Engineer: The target is a STAS domain-containing protein from Roseibium, possibly just one domain of it, and the binder is a nanobody.

Target sequence: MNTDNIADEGSVFSLPEQCDLAAAALVHSTLVELLSGPVLEIDAGRVERCSTSVAQILLAASKEVDDQGGKMNVRNMTPAFLKCFEDLGLAQNVKIWE

Starting nanobody: QVQLQESGGGLVQAGGSLRLSCTVSGRIYSYHALGWFRQAAGKGREFVAAMRLINGNTYHTDSVKGRFTISKDSAKNTMYLQMNSLKPEDTAVYYCAHAEYFDPSSGEGLEINWGQGTQVTVSS

Folding the sequences together gives this model.
Amino acid sequence: MNTDNIADEGSVFSLPEQCDLAAAALVHSTLVELLSGPVLEIDAGRVERCSTSVAQILLAASKEVDDQGGKMNVRNMTPAFLKCFEDLGLAQNVKIWE
Amino acid sequence: QVQLQESGGGLVQAGGSLRLSCTVSGRIYSYHALGWFRQAAGKGREFVAAMRLINGNTYHTDSVKGRFTISKDSAKNTMYLQMNSLKPEDTAVYYCAHAEYFDPSSGEGLEINWGQGTQVTVSS
Repeated sequence: MNTDNIADEGSVFSLPEQCDLAAAALVHSTLVELLSGPVLEIDAGRVERCSTSVAQILLAASKEVDDQGGKMNVRNMTPAFLKCFEDLGLAQNVKIWE
Repeated sequence: QVQLQESGGGLVQAGGSLRLSCTVSGRIYSYHALGWFRQAAGKGREFVAAMRLINGNTYHTDSVKGRFTISKDSAKNTMYLQMNSLKPEDTAVYYCAHAEYFDPSSGEGLEINWGQGTQVTVSS
């Protein structure tokens, strides 16, 4: 791909459709490489399943960005994404990321 | 959709060198990975090398470390695998790959697109 084929929204990371336990390591390793910036943009628009493992990875990433004085934002949250965090008692965390 | 086309395979004597090329087309984001896998006759496909696009970090399986180098030329939409000090056990079909999600500790990926493969044969 030449440089004009990178559809680059900067550091936007799109969560996979199946954010289950099998995807957790892949999500984690990718997020670790993105945490060097002051703003972390996450797109949840494809999420149809979200597990506790991925939810905890997102909480940890949010805390790390906050500790560095940055901001984690999550866009296009699906009902499945929201329900996962609500079931864990974490609805306030989701509102902060909006 | 991402499409990949390999070239540069062939027959080479042990100790020789080859450079594989992979032309990439389609939309790729900075968090994606590009890489190479190989499949020897009668065996499964195994991870060889990968590059994470956002930071340029490269990863190589232990058996090729120090001998193979993954690189890219973004202006040409091309990824390369420089293979030096080739051994007969490097004989395989080599596949260029694109992964939306990649874990370098395991060499596993998710949402992988594959090229058609190019044969590399190393004679003794």

Where is the site?

Analyst: It spans the target's N-terminal loop, including Phe13 and Pro16, a helix carrying Leu26, Thr30, Glu33 and Leu34, and nearby Arg46. Numbering is sequential along each chain, with no antibody scheme. The structures and the direction of every binding change are computed predictions, unconfirmed by measurement.

Engineer: What happens with Ile28 to Leu in CDR1 and Pro104 to Val in CDR3?

Analyst: The mutant scores level with the starting design, which remains the running best. Ile28 grazes the target's Met1 and Asn5 through Ala7, while leucine grazes only Ala7. Proline and valine both just reach target Ser29, so only marginal contacts are involved.

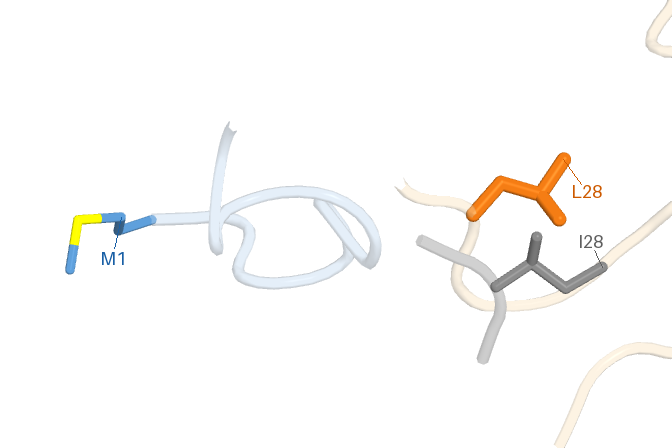
Ile28 to Leu near target Met1, with the old side chain gray, the new one orange and the target blue. These views use one predicted model apiece and draw its polar contacts as dashes; the description keeps to bonds found in a majority of the models.

Engineer: And Gly109 to Asp in CDR3?

Analyst: That scores below the running best. Glycine lightly touches target Leu26, and the mutant cannot be placed reliably. A charged side chain may fit poorly so near a leucine.

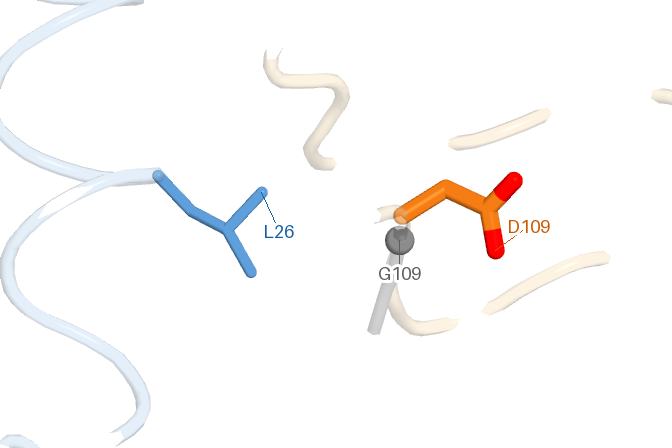
Gly109 to Asp beside target Leu26.

Engineer: How about Tyr29 to Ile in CDR1 with Asp103 to Ser in CDR3?

Analyst: Predicted binding is about the same. Position 29 trades faint contacts with target Ala7 and Asp8 for others with Gly10 and Val12. Serine rests against target Leu26 as aspartate does, suggesting that the charge is dispensable.

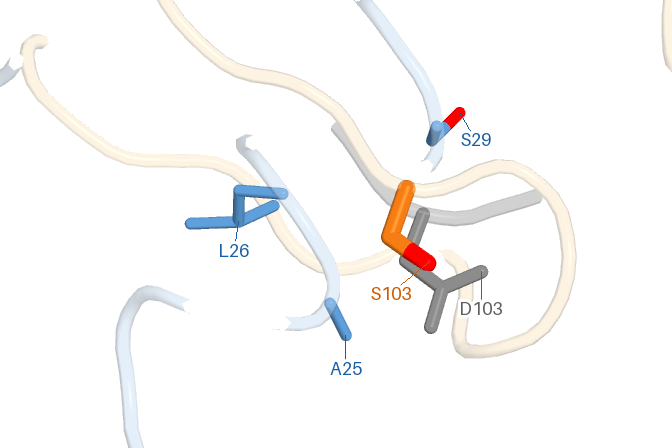
Asp103 to Ser with target Ala25, Leu26 and Ser29.

Engineer: Ile54 to Val in CDR2, together with Tyr101 to Ser in CDR3?

Analyst: This is expected to be a weaker binder. Ile54 lies against target Leu34, while Tyr101 covers target Phe13 and Pro16 and hydrogen-bonds to Arg46 and the Ser14 backbone. The mutant has no dependable pose, and shrinking either side chain could be responsible.

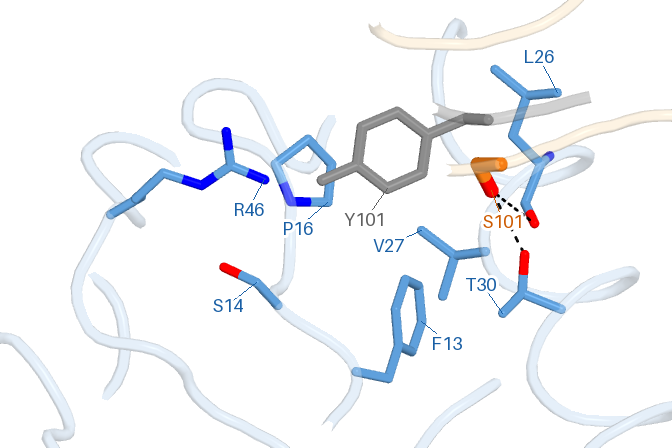
Tyr101 to Ser among target Phe13, Ser14, Pro16 and Arg46.

Engineer: What about Arg52 to Asn in CDR2 with Gly109 to Met?

Analyst: It scores below the running best. Arg52 lies against target Glu33, an acidic partner that suits its charge, but the mutant's placement is uncertain. Losing arginine may hurt, or position 109 may lack room for a side chain, which would also fit the aspartate result.

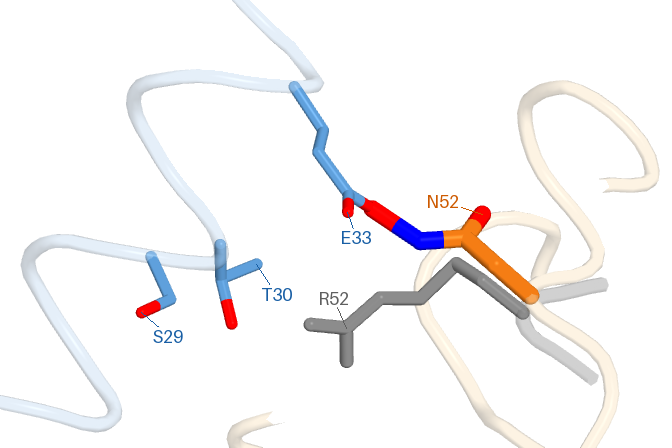
Arg52 to Asn near target Ser29, Thr30 and Glu33.

Engineer: And Gly26 to Ser in CDR1?

Analyst: It scores about even. Both residues only brush target Asn5. Binder Leu53 gains packing against target Ile6, without evident benefit.

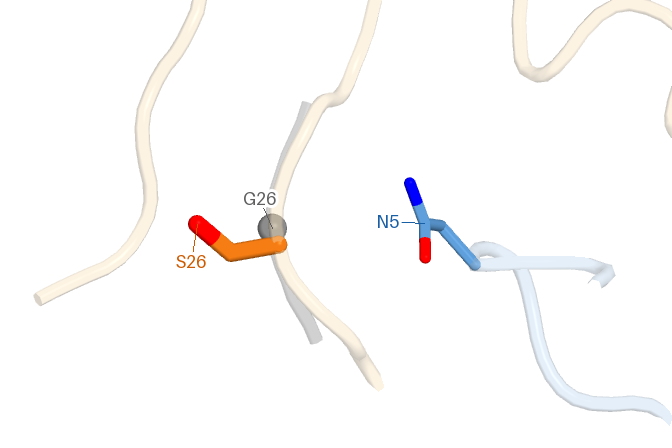
Gly26 to Ser beside target Asn5.

Engineer: What comes of Ser30 to Thr in CDR1 with Asn55 to His in CDR2?

Analyst: No real change in binding is expected. Threonine gives up serine's hydrogen bond to the target's Gly10 backbone and skims Ile6 and Ala7. Histidine keeps the bond to target Glu33 and adds packing, and binder Tyr31 gains a bond to the target's Ser14 backbone. Gains and losses may cancel.

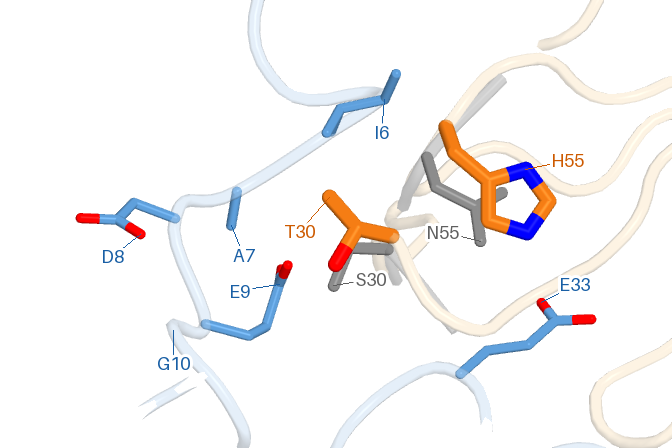
Ser30 to Thr and Asn55 to His, with target Ile6 through Gly10 and Glu33.

Engineer: Tyr31 to Phe in CDR1, plus Asp103 to Leu?

Analyst: The pair scores alongside the running best. Phenylalanine keeps tyrosine's packing against target Phe13 and Thr30 and adds Val12 and Leu34, while position 103 shifts from target Leu26 to Ala25. The extra nonpolar contact brings no net gain.

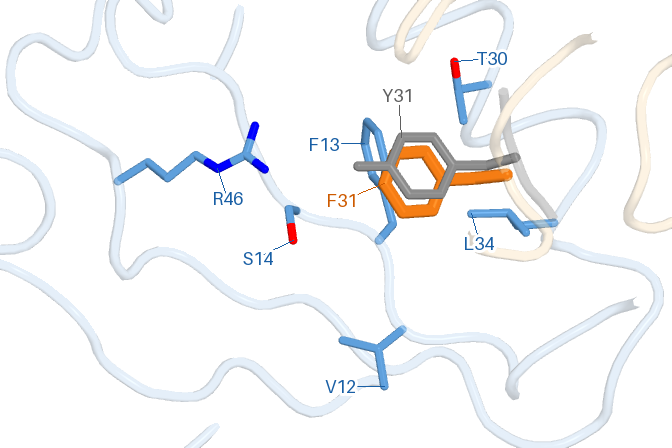
Tyr31 to Phe among target Val12, Phe13, Thr30 and Leu34.

Engineer: What does Asn55 to Gly do?

Analyst: Predicted binding holds steady. The hydrogen bond to target Glu33 disappears with the side chain, so it seems dispensable in this design.

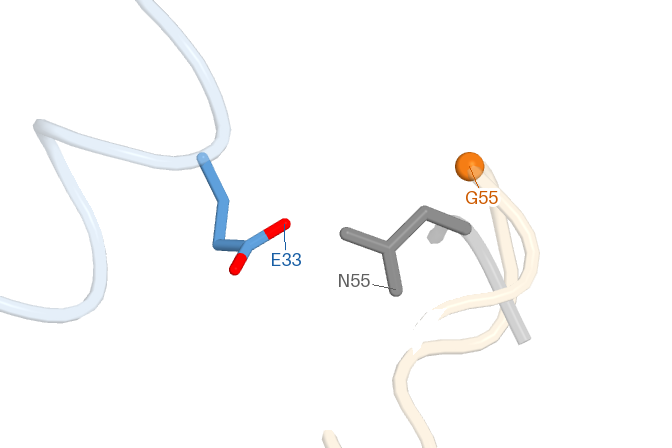
Asn55 to Gly beside target Glu33.

Engineer: And Gly26 to Ala?

Analyst: It roughly ties. Alanine, like glycine, hardly reaches target Asn5. Binder Tyr31 and Asn77 gain hydrogen bonds to the target backbone at Ser14 and Ile6, respectively, with no apparent payoff.

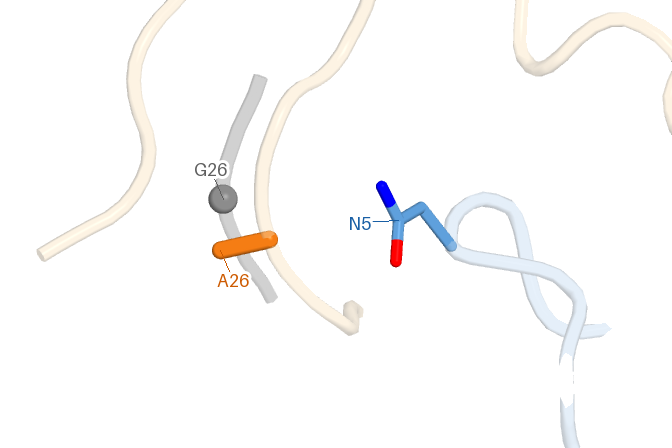
Gly26 to Ala beside target Asn5.

Engineer: How does Tyr101 to Gln fare?

Analyst: It is expected to be a weaker binder, and no trustworthy pose emerges. Glutamine can hydrogen-bond but has no ring to lay against target Phe13 and Pro16. Together with the serine mutant, this suggests that the aromatic surface matters.

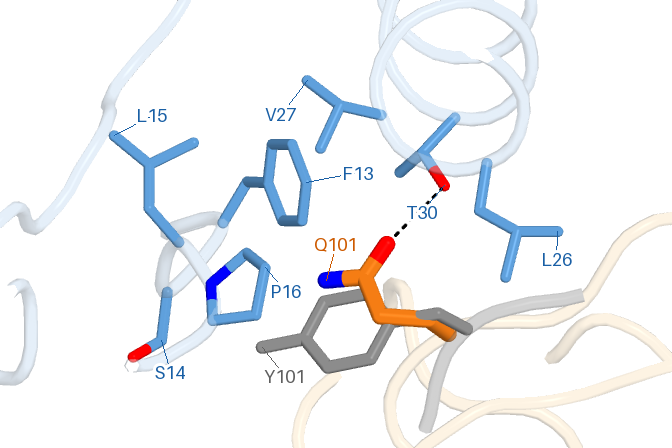
Tyr101 to Gln among target Phe13, Ser14, Pro16 and Leu26.

Engineer: Tyr31 to Ile, paired with Asp103 to Leu?

Analyst: This scores on a par with the running best, still the starting design. Isoleucine keeps target Thr30 and exchanges Phe13 for Leu34, while Leu103 meets target Ala25 as well as Leu26. In this setting, position 31 apparently accepts various hydrophobic shapes.

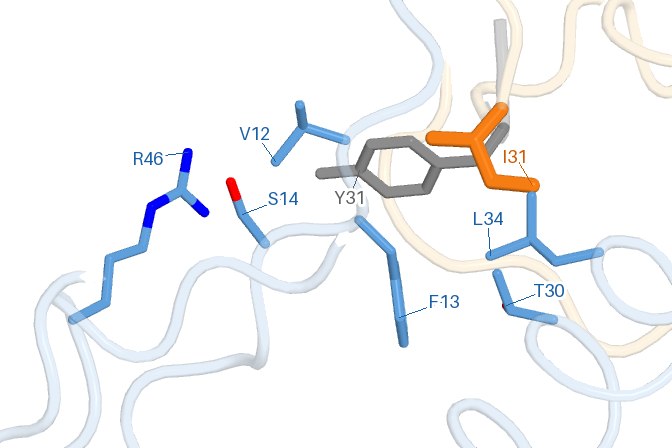
Tyr31 to Ile near target Phe13, Thr30 and Leu34.

Engineer: What about Tyr29 to Glu with Leu53 to Pro in CDR2?

Analyst: That scores far above the starting design and becomes the running best. Where tyrosine only grazes target Ala7 and Asp8, glutamate hydrogen-bonds to Ser11. Proline settles against target Ile6, whereas leucine has no steady contact. Binder Tyr31 adds packing against target Ser11 and bonds to the Val12 and Ser14 backbones, though binder Leu110 leaves target Leu26. A better grip on the N-terminal loop is the likely reason, but neither mutation can take sole credit.

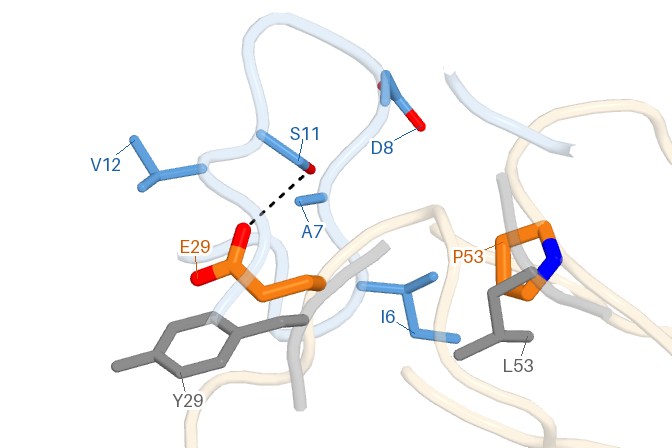
Tyr29 to Glu and Leu53 to Pro, with target Ile6, Ala7, Asp8, Ser11 and Val12.

Engineer: From there, Asn55 to Ser and Tyr59 to Phe, both in CDR2?

Analyst: The mutant is expected to be a much weaker binder. Serine loses asparagine's hydrogen bond to target Glu33, and phenylalanine loses tyrosine's light touch there. Binder Ile54 also loses its packing against that glutamate, and binder Tyr101 and Phe102 lose contacts with target Thr30. Since glycine at 55 is tolerated in the starting design, this wider loosening may matter more than the single bond.

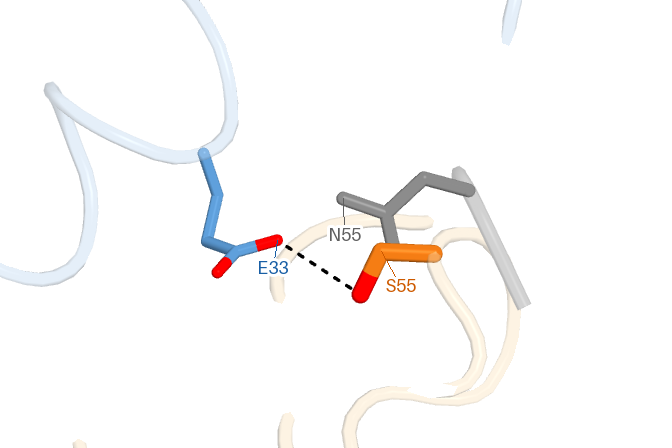
Asn55 to Ser beside target Glu33.

Engineer: And Glu100 to Ser in CDR3?

Analyst: It scores above the running best and is carried forward. Glu100 forms a salt bridge with target Arg46, whereas serine merely brushes target Thr30. Binder Glu111 takes over the bridge, while Tyr101 loses packing against target Ser14. Perhaps Glu111 is the better-placed partner for that arginine.

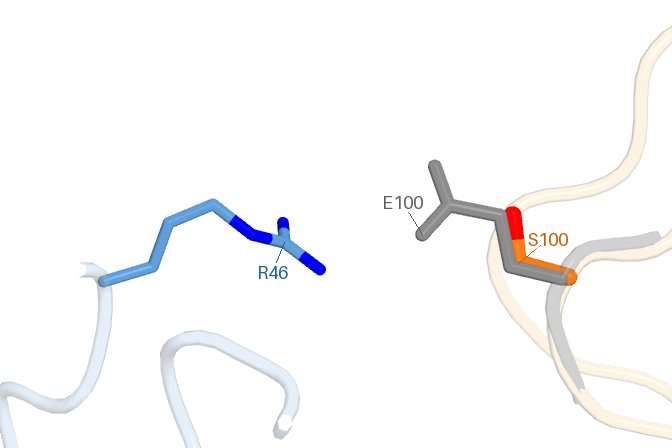
Glu100 to Ser near target Arg46.

Engineer: What of Tyr59 to Leu, with Gly107 to Tyr in CDR3?

Analyst: This is expected to be a stronger binder, so both mutations stay. Tyr59 hydrogen-bonds to target Glu33 in the preceding design, but leucine makes no steady contact, and neither residue at 107 does. Binder Ser74 replaces binder Leu34 against target Ile6, and Tyr31 loses its bond to target Val12. These contacts don't explain the gain.

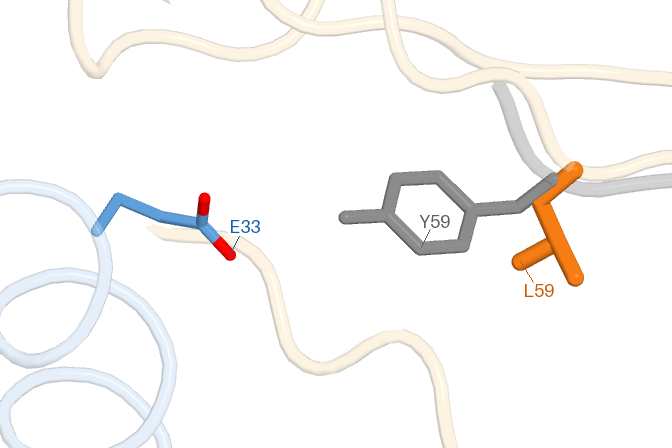
Tyr59 to Leu near target Glu33.

Engineer: And Glu29 to Gly with Tyr31 to Phe?

Analyst: It scores far below the running best. Glycine loses the hydrogen bond and packing with target Ser11. Phenylalanine keeps the ring's packing but, lacking a hydroxyl, drops the bond to the target's Ser14 backbone. Backbone bonds from binder Val24 to target Asn5, and from binder Ile28 to target Asn5 and Ala7, also vanish. The earlier tolerance of Phe31 points toward position 29, though the hydroxyl may matter more by now.

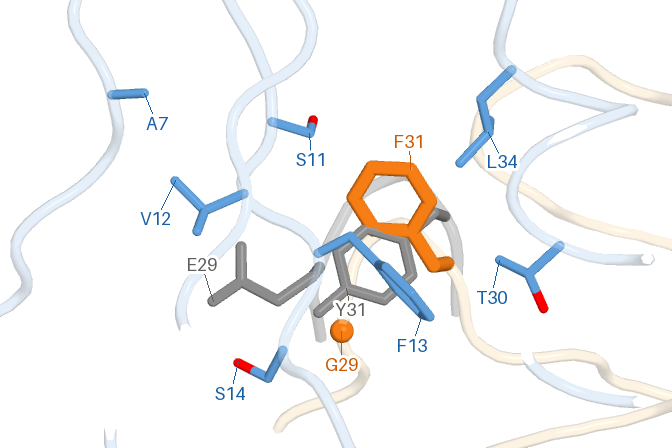
Tyr31 to Phe and Glu29 to Gly, with target Ala7, Ser11, Phe13 and Ser14.

Engineer: Which design is best overall?

Analyst: The one carrying Tyr29 to Glu, Leu53 to Pro, Tyr59 to Leu, Glu100 to Ser and Gly107 to Tyr. It scores far above the start, and its interface is predicted with confidence.

Its sequence is: QVQLQESGGGLVQAGGSLRLSCTVSGRIESYHALGWFRQAAGKGREFVAAMRPINGNTLHTDSVKGRFTISKDSAKNTMYLQMNSLKPEDTAVYYCAHASYFDPSSYEGLEINWGQGTQVTVSS

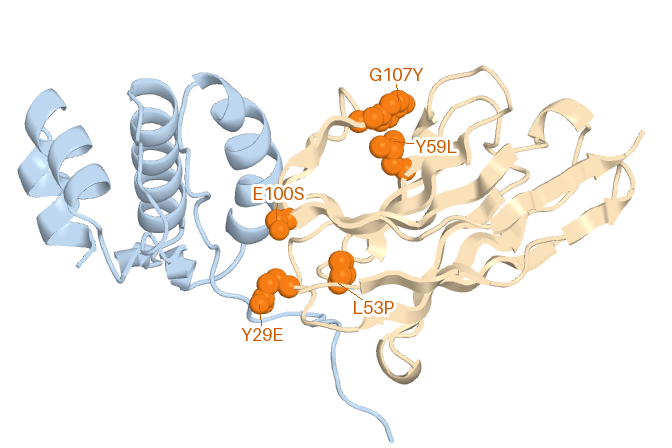
The final complex, with the target pale blue, the binder pale orange and the changed side chains as orange spheres.

Engineer: So what does this target want from a binder?

Analyst: The predictions favor a close hold on its N-terminal loop: glutamate at binder position 29 bonding to target Ser11, together with proline at 53 against target Ile6, and backbone pairing from Ile28 and Ser30. They favor tyrosines at 31 and 101, whose rings cover target Phe13 while they bond to the Ser14 backbone. Along the helix, binder Arg52 and Asn55 give target Glu33 polar partners, and hydrophobic Ile54 meets target Leu34. A small serine at 100 is preferred, with binder Glu111 pairing with target Arg46.

They disfavor replacing Tyr101 with a smaller polar residue, putting aspartate and perhaps any large side chain at 109, stripping Glu29 and the Tyr31 hydroxyl together, and combining Ser55 with Phe59.